The target is a lipocalin-like domain-containing protein from Odoribacter.

Target sequence: MAAPFVGRWRYEANQLYYEMEVTAGIYNLCFYSVKDTLGNELWCGVTRFRMKKEGDKLISEELDTRQNELGIGEWQSVDPNELRIKIWDNGNPEEAGTVRIYRRLNEEG

Starting nanobody, numbered sequentially along the chain: EVQLVESGGGLVQPGGSLRLSCAASGVTFSNYAMGWFRQAPGKGREFVATHQRSRTIDRTNYADSVKGRFTISRDNAGNSVYLQMNSLRAEDTAVYYCLFLGIDRGFFGIAYLYWGQGTQVTVSS

In silico complex, binder last:
């Protein structure tokens, strides 16, 4: 279910770039990073996630249980270069219901 | 609230060495990075180095201008980061700021940035 979203994506907020690289397979992987606006990488991580359908909605569920918190988001794309993720749960109640808009990145950067 | 206290700045001759320290207190994040930026008079803040240690990825990153001369490290038990600066040059003269970046969750997390007060490094004959 993750195949349409394979690639690199960027969401910008608070003068930071939130980037993710989505891969699909037996387990889906997300390589994510936080960068300043000059492209310096300040943080990176990797997580496994699964995709499932709940009614009409396509839902991601982070599988990294070391933090004992799961990242849950509702994924929607109406064009191949835009990915909207509505946050269901990211451990911050103020984020619930917010929508992040990611733009697909080119391989040359 | 994360608070950062820097130390170790000073005056040194070209070719000399200094070691900067930054201690973080009030840390409530299980995922975080620490690092250093610097600002020379009349210029913007310039990235120097970051160090992160997580259960998934250990990573250090350096600006090209300091690679091979500066080494970032952390203590294993505390929330402190160090910058060993060797082969110092006049162009390294700047206020050095400690950076703390906290992440509250995995790939949907928000980054929270905290800055130290700065410590002056002056490289001069």
């Amino acid at each position: 279910m993750a195949a349409p979203f394979v690639g690199r994506w960027r969401y910008e907020a608070n003068q930071l770039y939130y980037e993710m690289e989505v891969t699909a397979g037996i387990y889906n992987l997300c390589f994510y990073s936080v960068k300043d606006t000059l492209g310096n990488e300040l943080w990176c991580g990797v997580t496994r996630f699964r995709m499932k359908k709940e009614g009409d909605k396509l839902i991601s569920e982070e599988l990294d249980t070391r933090q004992n918190e799961l990242g849950i988001g509702e994924w929607q794309s109406v064009d191949p270069n835009e990915l909207r993720i509505k946050i269901w749960d990211n451990g911050n109640p103020e984020e619930a219901g917010t929508v992040r808009i990611y733009r697909r990145l080119n391989e040359e950067g | 609230e994360v608070q950062l206290v820097e130390s170790g700045g000073g005056l040194v001759q070209p070719g000399g060495s200094l070691r900067l320290s930054c201690a973080a207190s009030g840390v409530t994040f299980s995922n975080y990075a620490m690092g250093w930026f610097r600002q020379a008079p009349g210029k913007g803040r310039e990235f120097v180095a970051t160090h992160q240690r997580s259960r998934t990825i250990d990573r250090t990153n350096y600006a090209d201008s300091v690679k091979g001369r500066f080494t970032i490290s952390r203590d294993n038990a505390g929330n402190s980061v160090y910058l060993q600066m060797n082969s110092l040059r006049a162009e390294d003269t700047a206020v050095y700021y400690c950076l703390f970046l906290g992440i509250d969750r995995g790939f949907f997390g928000i980054a929270y940035l905290y800055w130290g007060q700065g410590t002056q490094v002056t490289v001069s004959s």

All structures and outcomes here are computed predictions, untested by experiment.

The first design makes the binder mutation R105D, and predicted binding deteriorates sharply. In CDR3, R105 hydrogen-bonds to the backbone of target E69 and L70. Aspartate probably cannot do that job, and it brings negative charge toward an acidic loop. No reliable pose emerges, so the starting nanobody remains the working design.

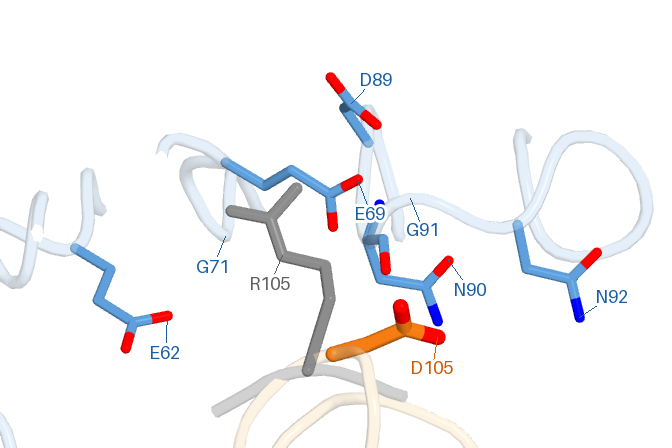
R105D, laid onto the earlier pose near target E69, N90 and G91, with the old side chain gray, the new one orange and target residues blue. Each close-up shows one of several predicted models, with close polar atoms joined by dashes; some don't hold up in repeat predictions, and the text doesn't count them.

Were the binder to take on N31D, T50Y and F108T, the expected result would be a large loss of binding. N31 and T50 lie against target W43 and L42, while F108 nestles among G71, I72, G73, I85 and I87. Losing that ring is a plausible cause, though the mutations cannot be separated and the pose is uncertain.

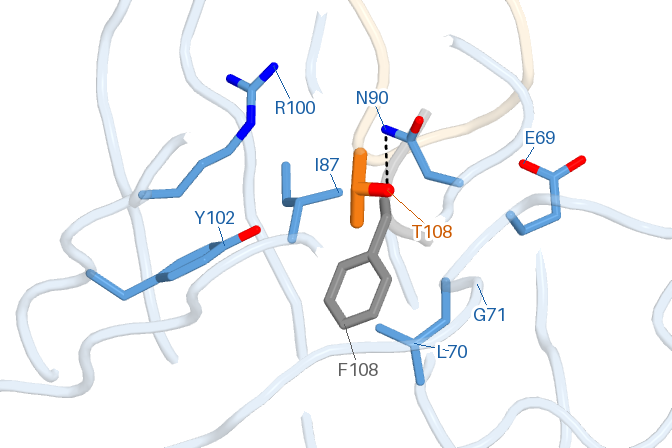
F108T near target G71, I87 and R100.

The predicted effect of G109R on binding is roughly neutral. Glycine only grazes the target, whereas arginine hydrogen-bonds to target Y32 and, through its backbone, to R100. Meanwhile, binder R105 loses touch with target L70 and N90, perhaps cancelling the gain. The mutation is not kept.

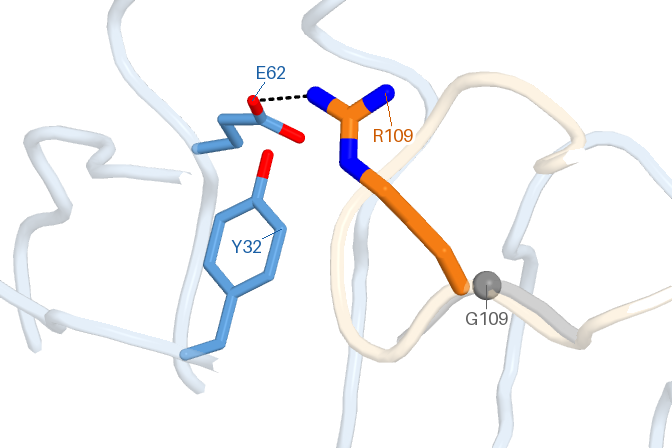
G109R with target Y32 and E62.

For Y32D, R105W and A111M together, the model expects binding to fall. Binder position 32 stays peripheral, and M111 reaches target V34 and W43. However, the backbone hydrogen bonds that R105 made to target E69 and L70 disappear, as does the one from A111 to Y18. The added bulk may not repay those losses.

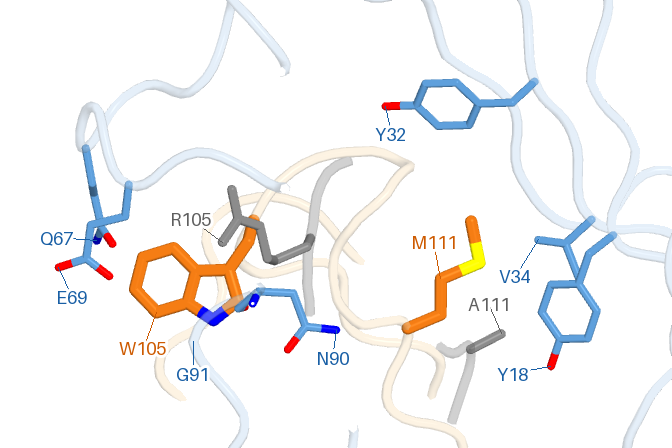
R105W and A111M near target Y18, V34, E69 and N90.

With R105Y, G106H and F107K, predicted binding drops steeply, and the binder cannot be placed reliably. F107 had rested among target C30, Y32, T47, F49 and E62, a largely uncharged patch that may suit lysine poorly. Losing the arginine, or a glycine that could help the loop turn, might also matter.

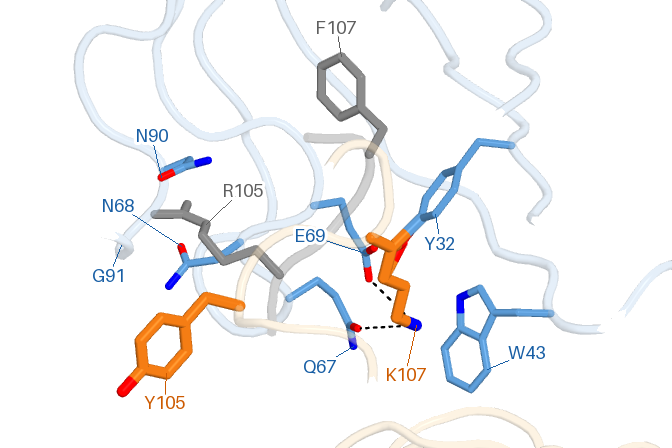
R105Y and F107K near target Y32, E69 and N90.

Combining F107L, G109Q and Y112G would, by prediction, cost a great deal of binding. The design shrinks the hydrophobic side chain at 107, replaces a flexible glycine and removes the tyrosine that hydrogen-bonds to target N92. With no dependable pose, the cause stays open.

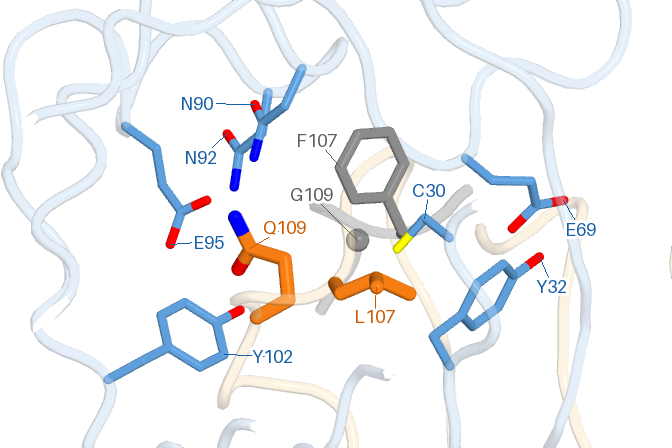
F107L and G109Q near target C30, Y32 and N92.

Modelled target engagement is greatly reduced with Y32A, L99R and L101F. Binder Y32 and L99 sit at the fringes of target W43 and L42, respectively, and L101 touches both. A charge and a larger ring could disturb this hydrophobic patch, but there is no trustworthy pose to confirm it.

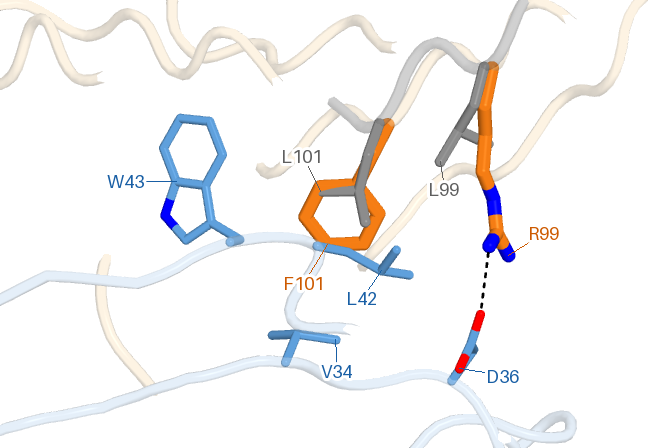
L101F and L99R near target V34, L42 and W43.

For N31A, F108S and A111V, the model expects binding to fall a long way. N31 had touched target W43, and A111 had bonded through its backbone to Y18. A small polar residue again replaces F108, and again no clear pose forms. That suggests the ring matters, without isolating it.

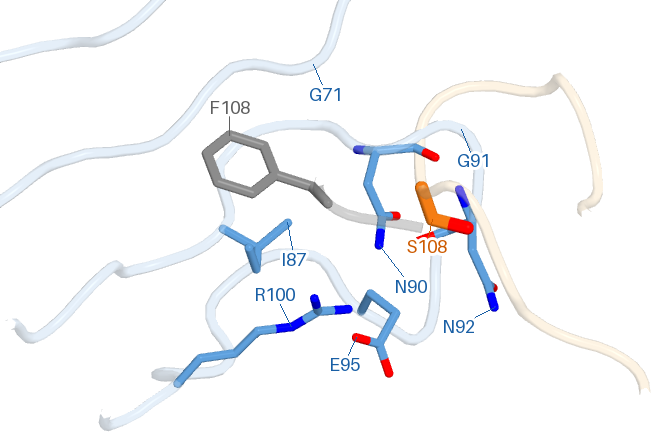
F108S, laid onto the earlier pose near target G71, I87 and R100.

With F107L alone, predicted binding improves. Leucine gives up contact with target Y32, T47 and F49, keeps C30, reaches M20 and gains a backbone hydrogen bond to E62. The smaller side chain may let the loop seat better. This becomes the working design, and it suggests that the earlier loss with F107L involved G109Q, Y112G or the combination.

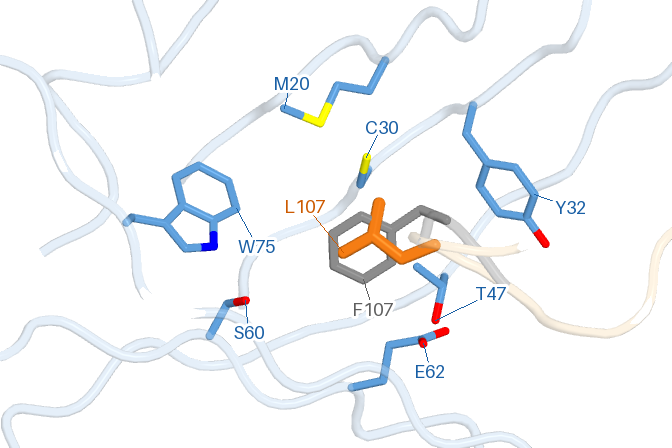
F107L among target M20, C30, Y32 and E62.

Adding Y32H to this binder would leave predicted binding about the same. Histidine, like tyrosine, only brushes target W43, so the swap has little to gain or lose there. It is not carried forward.

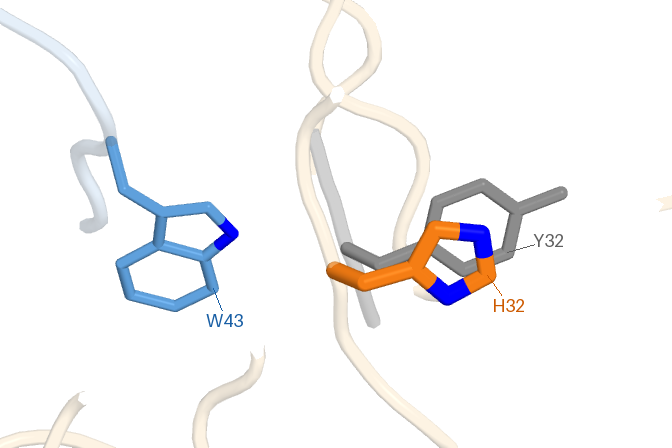
Binder Y32H beside target W43.

The computed effect of Y32L at that same binder position is weaker binding. Leucine also just skims target W43, so the contacts do not explain the drop. A flat ring may help support the binder's own loops.

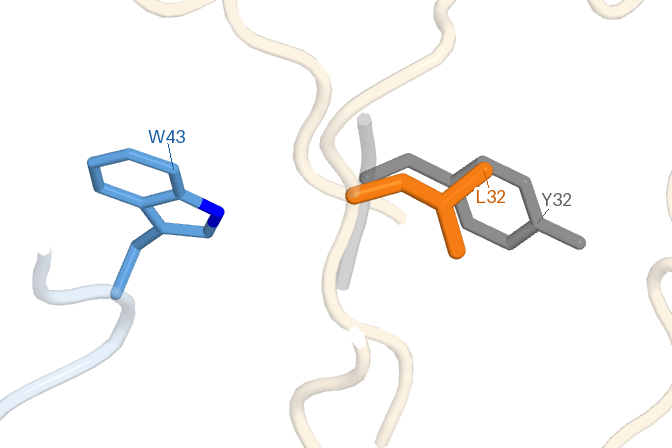
Binder Y32L beside target W43.

For Q52W, L101Y and A111F, the model expects a steep fall in binding. Q52 in CDR2 had hydrogen-bonded to the backbone of target C44, L101 had touched L42, and A111 had fitted against Y18 and V34. These large aromatics may overcrowd the interface, and no convincing pose is found.

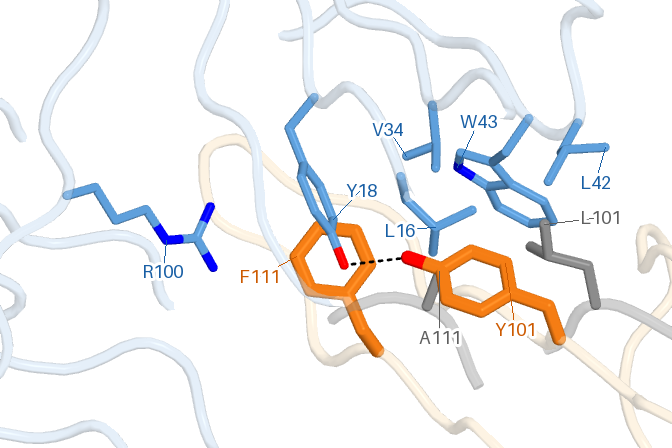
A111F and L101Y near target Y18, V34 and L42.

With A33M, R105V and F108W, predicted binding deteriorates badly. M33 settles against target L42 and W43, and W108 stays in the hydrophobic pocket, reaching M20, W75 and Y102. V105, however, touches only G91 and loses arginine's hydrogen bond, which in the working design goes to the backbone of target N68. That loss or a crowded pocket could be responsible.

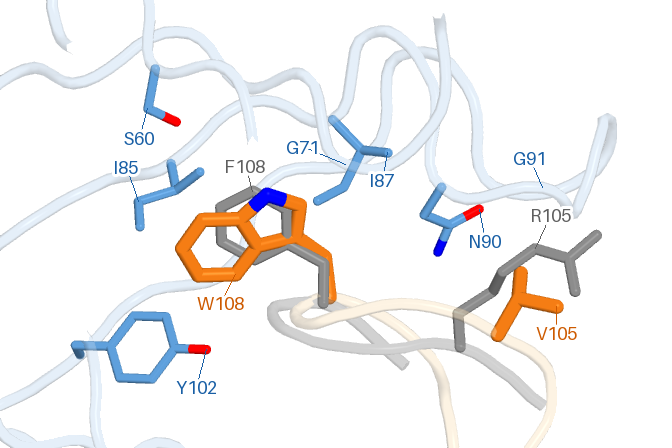
F108W and R105V near target I85, I87, G91 and Y102.

Were the binder to take on A111D alone, the model would expect a large loss of binding. Alanine's backbone hydrogen bond to target Y18 disappears, along with its contacts with Y18 and V34. Aspartate ends up near target E95, where the like charges probably repel.

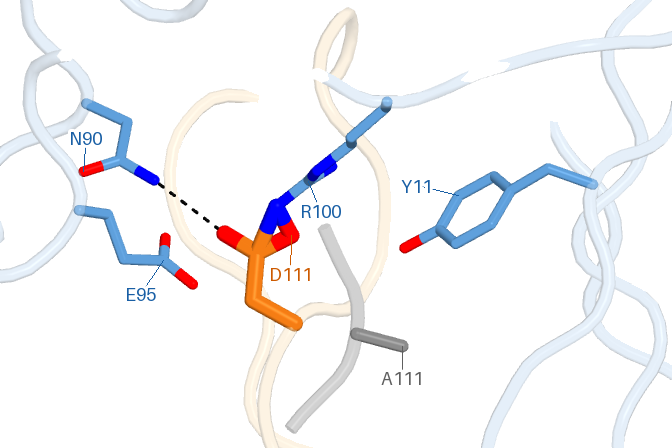
A111D near target E95 and R100, with the old binder laid onto the new pose.

Predicted engagement improves with F29Y, A33S and I110R. Y29 makes no lasting target contact, but S33 adds a hydrogen bond to the backbone of target L42. R110 keeps isoleucine's contact with target E95 and adds a salt bridge, while binder R105 now pairs with D64. These polar contacts plausibly help, though no single mutation can be credited. All three join the working design.

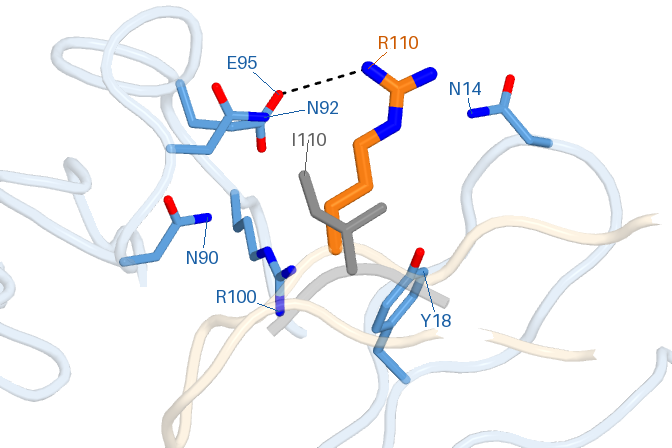
I110R near target N92, E95 and R100.

For S33I, D104Q and R105H, the model expects binding to fall sharply, and it finds no secure pose. Isoleucine lacks the hydroxyl that likely bonds to target L42, and the shorter, mostly neutral histidine is a poor substitute in the salt bridge with D64. D104 had only skirted target N90 and N92. The individual effects remain unresolved.

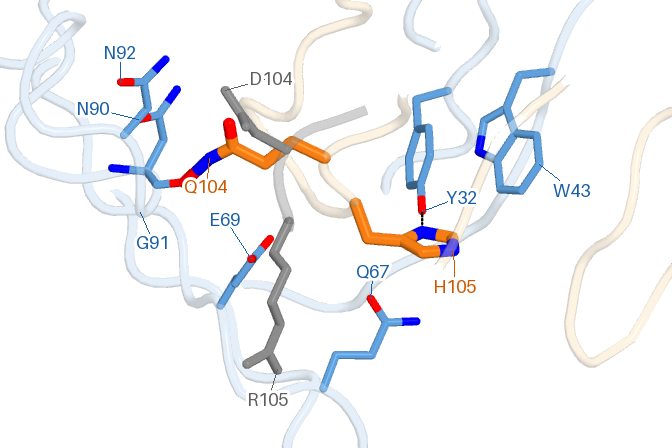
R105H and D104Q near target E69, N90 and N92.

The best design overall carries F29Y, A33S, F107L and I110R. It is predicted to bind far better than the starting nanobody, with moderate confidence in the modelled interface.

Final sequence: EVQLVESGGGLVQPGGSLRLSCAASGVTYSNYSMGWFRQAPGKGREFVATHQRSRTIDRTNYADSVKGRFTISRDNAGNSVYLQMNSLRAEDTAVYYCLFLGIDRGLFGRAYLYWGQGTQVTVSS

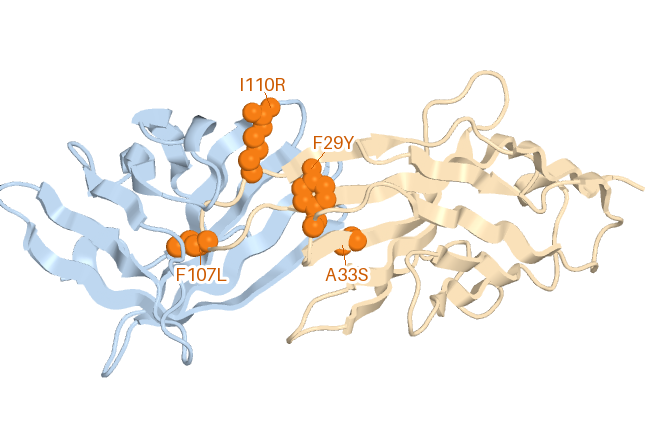
The final complex, with the target pale blue, the binder pale orange and side chains that differ from the start as orange spheres.

The predictions favor a CDR3 with well-fitted hydrophobic residues flanked by positive charge. Leucine is preferred over phenylalanine at binder position 107, against target C30, while F108 fills the pocket around I72, W75, I85 and I87. Arginines at binder positions 105 and 110 meet target D64 and E95. Alanine suits 111, beside target Y18 and V34, and binder Y112 hydrogen-bonds to N92.

A second patch centers on target L42, W43 and C44. The favored design covers it with F37, L101 and I103, adds hydrogen bonds from S33 and Q52, and pairs R59 with nearby target E41. Binder position 32 appears to prefer a ring.

The clearest things to avoid are aspartate at binder positions 105 and 111 and leucine at 32. Small polar residues at 108 and clusters of bulky replacements also fare poorly in the predictions, although that evidence comes only from combined mutations.